The starting design was a 122-residue nanobody (VHH) directed at human RING finger and SPRY domain-containing protein 1 (RSPRY1), and modelling could not place it reliably on that target. All structures and binding effects described here were computed, and none was measured in an experiment.

Target sequence: LFLKEGRQLTYEKVNLSSIRAMLNSNDVSEYLKISPHGLEARCDASSFESVRCTFCVDAGVWYYEVTVVTSGVMQIGWATRDSKFLNHEGYGIGDDEYSCAYDGCRQLIWYNARSKPHIHPCWKEGDTVGFLLDLNEKQMIFFLNGNQLPPEKQVFSSTVSGFFAAASFMSYQQCEFNFGAKPF

Starting nanobody: QVQLQESGGGLVQPGSSLRLSCAASGFTFSSYIMHWVRQAPGKGPEWVSSISDSGDYTNYATSVKGRFSISRDNPSKTLYLQMNSLRPEDSAVYYCARVEHIYNPAYAFDYRGQGTQVTVSS

The two are predicted to dock like this:
Amino acid sequence: LFLKEGRQLTYEKVNLSSIRAMLNSNDVSEYLKISPHGLEARCDASSFESVRCTFCVDAGVWYYEVTVVTSGVMQIGWATRDSKFLNHEGYGIGDDEYSCAYDGCRQLIWYNARSKPHIHPCWKEGDTVGFLLDLNEKQMIFFLNGNQLPPEKQVFSSTVSGFFAAASFMSYQQCEFNFGAKPF
Amino acid sequence: QVQLQESGGGLVQPGSSLRLSCAASGFTFSSYIMHWVRQAPGKGPEWVSSISDSGDYTNYATSVKGRFSISRDNPSKTLYLQMNSLRPEDSAVYYCARVEHIYNPAYAFDYRGQGTQVTVSS
């Protein structure tokens, strides 16, 4: 994970050799499968399964990427701790006021269980989706293969806590996270 | 009233082809991205394919890519799914769907019809 302006170390008192940025197997809905490396997730259940990553960011500019392994319905973005996984009711990331998500299958941005269309084409297997969180300007920016969308700001109107990278998966969907271990 | 009616399913042998149709009414069909979703007994819904409003862009689940072809005819308000080289694991009820833009979480595919049953067995 890298700060956009090289400020990763300005507010993070972290021994990076002892902290692994990965999906949190202790902050995940009941049926989501997480790879041994902690960087891939797959749903094989009928419910809408969700996960947050292992770290919370509350200042600075942060960026992560996802590789689309399957091109179906996933909602991927950022969520605070207050976002709830209501997997049997079909609620996931972007379905409350504490989260915002990008959906590349249906071409939607989700916030507070409401959607709006975006101009990116539908994602395909192998595509790279980028997720920028700017806590200085209070905006989220989504990228598809380097092509950015207009910033999203609505989630900041109700949030006072830090954000986690987060995602929700329809049945048979899978993606791989890159929190900075591989070059962007 | 939004209505979607699927047809064209049936019982076929492995390797056969079927063409599913979806007749749409009650909305401006040409303004919506359309989808095929299937559901086998005891399993969650599985996204199969999508097509853009103009028809110029299509996308497919890995399990069907190369075998299925989605298309649309906007003047007749009809969505199609050509299914070739059918396998037993393709057996499911197939639904056409659009995205609903109001209070509807991640299962926001708008299933308005009964679907059409496809059964592939020897």

Residues were numbered sequentially along each chain, without an antibody numbering scheme. At each step, one mutation was made in the working design, the best nanobody so far, and judged against it.

## Step 1: p.Asn104Met

Predicted binding was essentially unaffected by p.Asn104Met, in the nanobody's third binding loop, CDR3. Neither the polar amide nor the longer, hydrophobic methionine gave a dependable pose, so contacts could not be compared. Asn104 stayed.

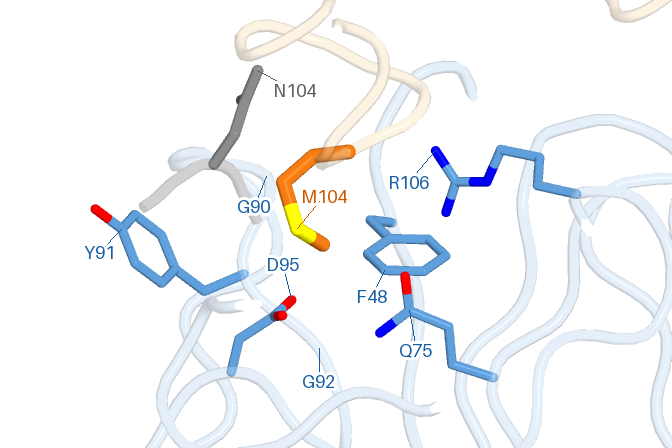
p.Asn104Met, with the old binder laid onto the new pose: old side chain gray, new one orange, and target residues, including Gly90, Tyr91 and Asp95, blue. These views use one predicted model apiece and draw its polar contacts as dashes; the description keeps to bonds found in a majority of the models.

## Step 2: p.Tyr57Ser

Predicted affinity after p.Tyr57Ser, in CDR2, stood far above that of the working design. The nanobody now took up a defined position, with Ser57 hydrogen-bonded to target Lys124. A short hydroxyl side chain probably fitted where the bulky aromatic ring had hindered docking. The mutation was carried forward.

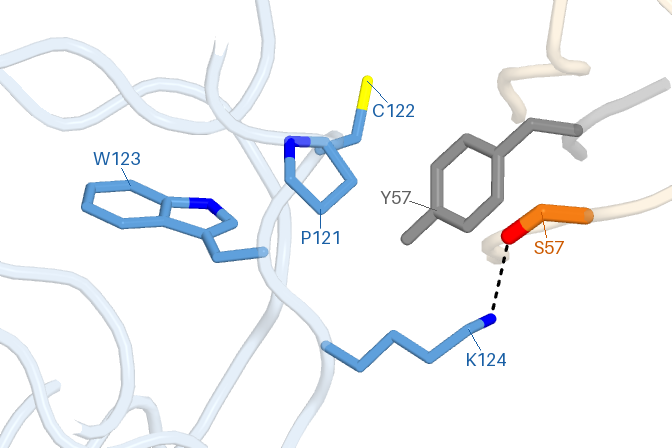
p.Tyr57Ser beside target Pro121, Cys122, Trp123 and Lys124.

## Step 3: p.Thr58Glu

In the modelled complex, the CDR2 variant p.Thr58Glu bound about as favorably as the working design. Both residues hydrogen-bonded to target Lys124 through their backbone, which may explain why adding a negative side chain mattered little. Thr58 was retained.

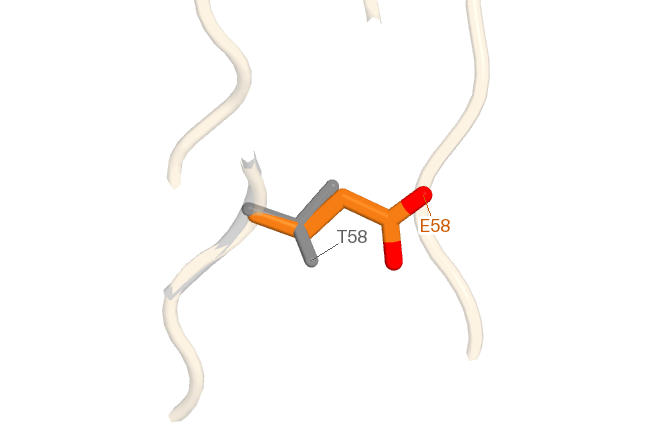
p.Thr58Glu, with no target residue close enough to be drawn.

## Step 4: p.Asn104Ala

With p.Asn104Ala in CDR3, computed binding was about the same. Asparagine had only grazed target Trp110 and Ala113, whereas alanine packed against target Tyr91 and Ala113 and made a backbone-to-backbone hydrogen bond with the latter. Binder Ile102 also gained contacts, but binder Asn59 lost its hydrogen bond to target Lys124. Gains and losses may have cancelled, and the mutation was set aside.

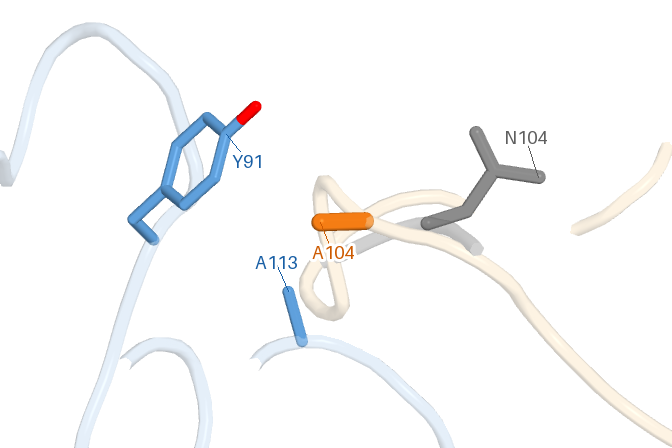
p.Asn104Ala with target Tyr91 and Ala113.

## Step 5: p.Asn104Phe

Modelled affinity after p.Asn104Phe stood roughly level with that of the working design. Like asparagine, the large ring merely brushed target Trp110 and Ala113, so its hydrophobic surface apparently went unused. Binder Ala106 and Tyr107 gained contacts with target Asp95 and Ser47, respectively, while binder Asn59 again lost its bond to target Lys124. Asn104 remained.

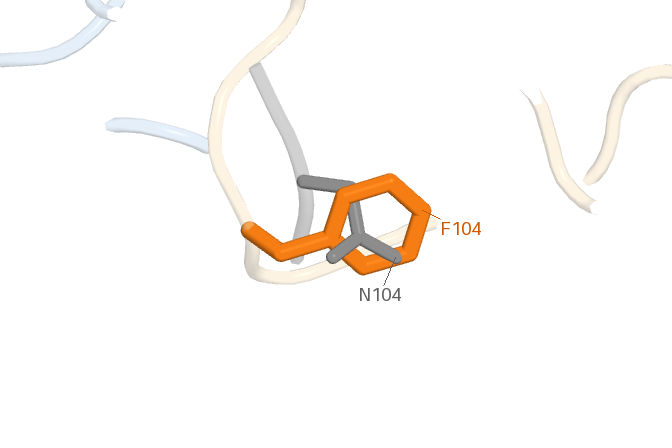
p.Asn104Phe, with no target residue near enough to show.

## Step 6: p.Asn104Gly

In simulations of the complex, the p.Asn104Gly variant was predicted to bind more favorably than the working design. Asparagine's glancing contacts gave way to a main-chain hydrogen bond with the backbone of target Ala113. Alanine had made that bond without benefit, so the bond alone was an incomplete explanation. Glycine, with its greater backbone freedom, may have allowed it without strain or losses elsewhere. Gly104 joined the working design.

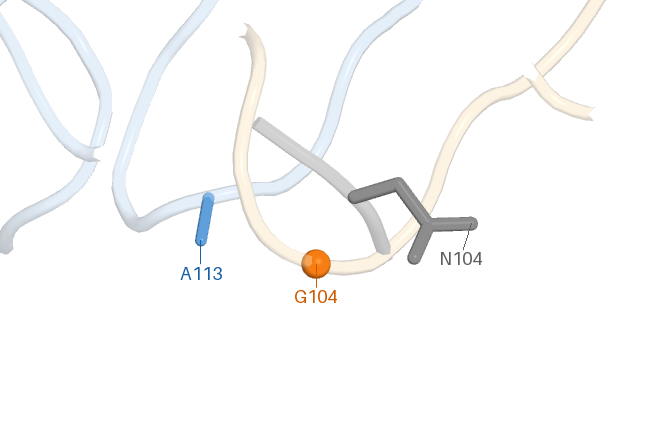
p.Asn104Gly next to target Ala113.

## Step 7: p.His35Asn

Predicted binding suffered severely with p.His35Asn, in CDR1. Histidine had rested against target Cys105 and Arg106, and with asparagine the nanobody could no longer be placed reliably. The smaller amide presumably could not replace the packing surface of the ring. His35 was kept.

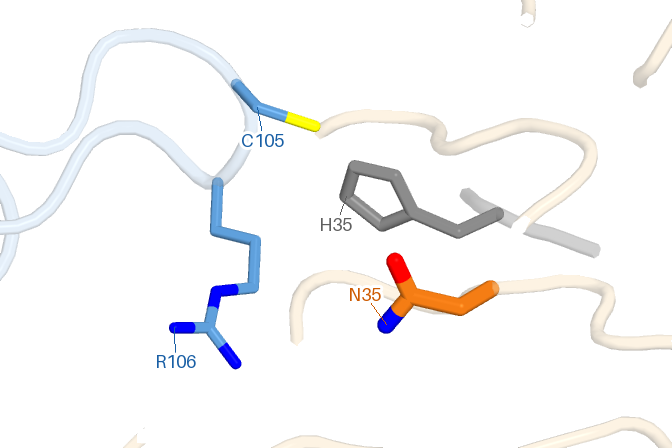
p.His35Asn with target Cys105 and Arg106.

## Step 8: p.Ile33Thr

Computed affinity after p.Ile33Thr, also in CDR1, stood above that of the working design. Threonine preserved isoleucine's packing against target Cys122 and added a hydrogen bond to target Gln107. Both side chains branch at the beta carbon, so the likely advantage was a hydroxyl on a similar shape. Although binder His35 lost its contact with target Arg106, the mutation was adopted.

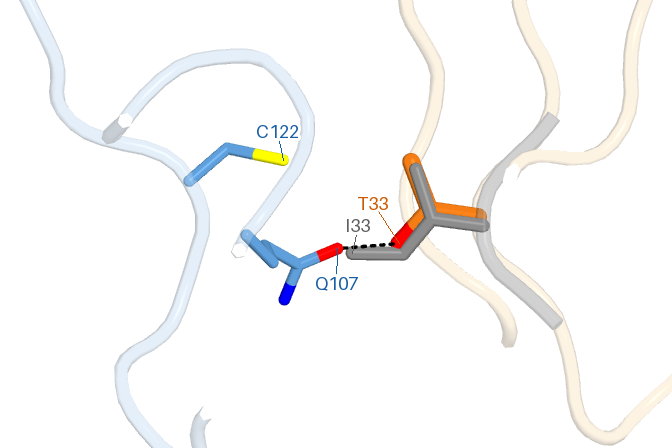
p.Ile33Thr with target Gln107 and Cys122.

## Step 9: p.His35Met

In simulations, the CDR1 variant p.His35Met was predicted to bind far less favorably than the working design. Histidine had still packed against target Cys105, but methionine left no trustworthy pose. A polar replacement and a flexible hydrophobic one had now both fared badly, suggesting a need for histidine's particular shape or chemistry. His35 again stayed.

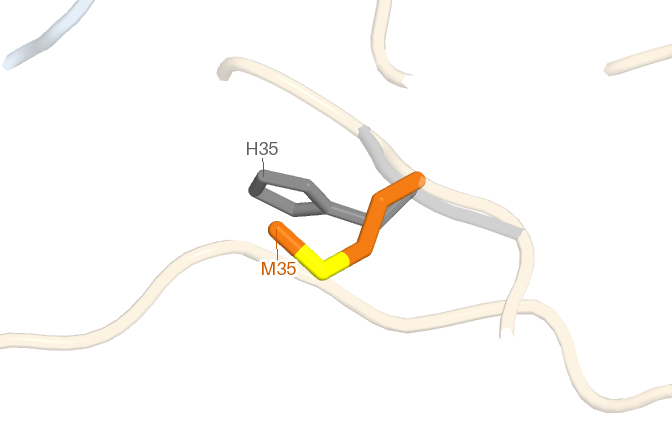
p.His35Met, with the old binder laid onto the new pose and no target residue close enough to draw.

## Step 10: p.Pro105Ile

With p.Pro105Ile in CDR3, modelled binding deteriorated sharply. Proline had lain against target Gly90 and Tyr91, whereas the isoleucine variant had no well-defined placement. Isoleucine is also hydrophobic, so the loss may have reflected proline's compact ring and its restraint of the loop backbone. Pro105 was retained.

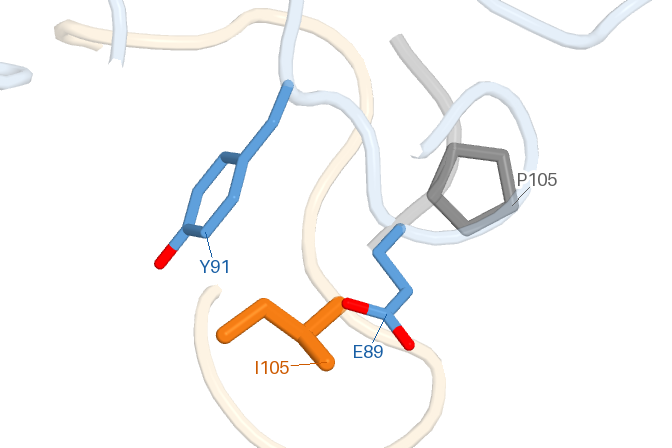
p.Pro105Ile near target Glu89 and Tyr91, with the old binder laid onto the new pose.

## Step 11: p.Ala106Ser

Expected affinity after p.Ala106Ser, in CDR3, exceeded that of the working design. Serine kept alanine's backbone hydrogen bonds to target Gly90, Asp95 and Arg106 and its packing against target Trp110. It gave up contact with target Phe48 but added hydrogen bonds to target Gln75 and Asp95, suggesting that a small hydroxyl suited this polar site. Binder His101 also gained a bond to the backbone of target Ser115. Ser106 was carried forward.

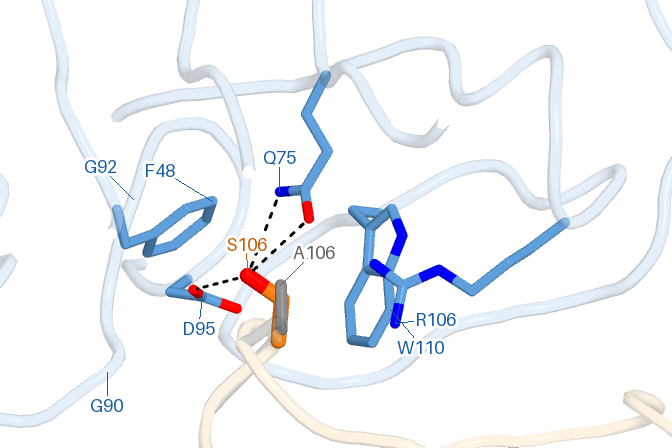
p.Ala106Ser among target residues including Phe48, Gln75, Asp95 and Trp110.

## Step 12: p.Ser57Glu

In the modelled complex, the CDR2 variant p.Ser57Glu bound less favorably than the working design. Serine's hydrogen bond to target Lys124 disappeared, and glutamate found no lasting partner despite its complementary charge. Binder Thr33, Asn59 and Phe109 lost contacts too, while binder Lys43 and Tyr107 gained some. Like tyrosine, glutamate was perhaps too large here. Ser57 stayed.

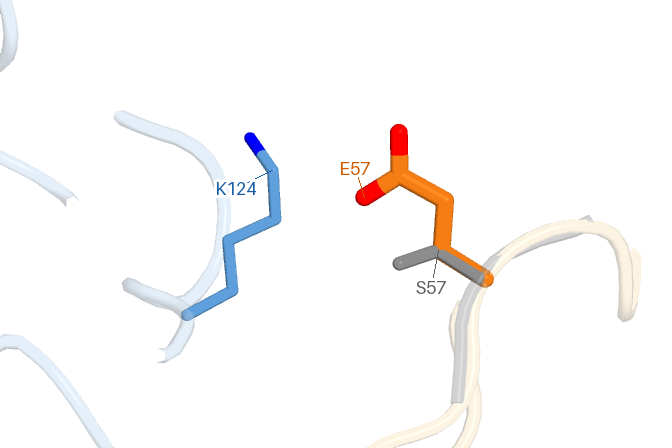
p.Ser57Glu beside target Lys124.

## Step 13: p.Ile102Trp

Predicted binding hardly changed with p.Ile102Trp, in CDR3. Tryptophan kept the backbone bonds to target Ser115 and the packing against target Trp110, but lost isoleucine's contacts with target Arg106 and Leu108. Binder Thr33, His101 and Phe109 also lost contacts, possibly offset by new ones from framework Lys43 and Gly44 to target Ser46. Ile102 was kept.

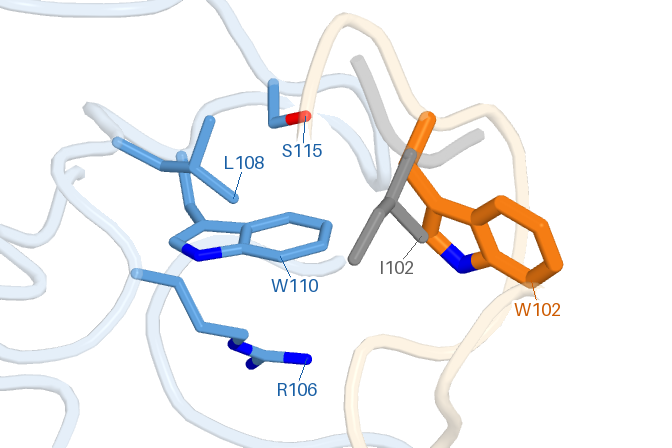
p.Ile102Trp with target Arg106, Leu108, Trp110 and Ser115.

## Step 14: p.Tyr103Ile

Computed affinity after p.Tyr103Ile, in CDR3, stood about level with that of the working design. Tyrosine had leaned on target Arg114, while isoleucine only skimmed target Ala113 and Arg114. New contacts from framework Lys43, Gly44 and Pro45 to target Ser46 and Ser171 may have compensated. The mutation was not taken up.

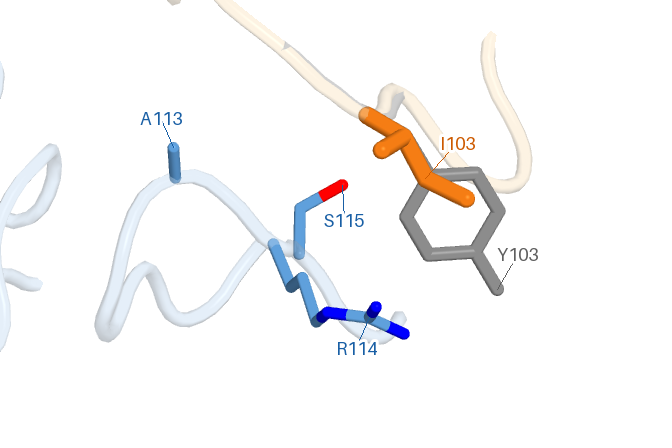
p.Tyr103Ile with target Ala113, Arg114 and Ser115.

## What the target favored

The best design in the series was that of step 11, combining p.Ile33Thr, p.Tyr57Ser, p.Asn104Gly and p.Ala106Ser. It was predicted to bind far better than the start, with a confidently modelled interface.

Final nanobody: QVQLQESGGGLVQPGSSLRLSCAASGFTFSSYTMHWVRQAPGKGPEWVSSISDSGDSTNYATSVKGRFSISRDNPSKTLYLQMNSLRPEDSAVYYCARVEHIYGPSYAFDYRGQGTQVTVSS

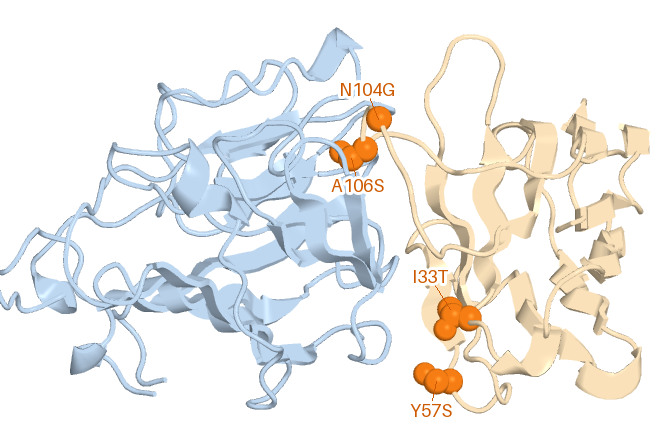
The whole final complex, with the target pale blue, the binder pale orange and the side chains that differ from the start as orange spheres.

CDR3 carried much of the modelled interface, bonding through its backbone to target Gly90, Asp95, Arg106, Ala113 and Ser115, with binder Val99, Ile102, Tyr107 and Phe109 adding packing. CDR1 met target Cys105, Gln107 and Cys122, and CDR2 gathered around target Lys124. In the framework, Trp47 lay against target Ser71, Gly72 and Cys105, and Lys65 formed a salt bridge with target Glu125, though neither was varied.

The predictions favored small hydroxyl side chains facing polar target groups: threonine at binder position 33 and serine at 57 and 106. They also favored glycine at 104 and keeping the rings of His35 and Pro105. Binder positions 58, 102 and 103 each tolerated the one alternative tried, without gain. The choices to avoid, by these predictions, were large side chains such as tyrosine or glutamate at 57, asparagine or methionine at 35, and isoleucine at 105.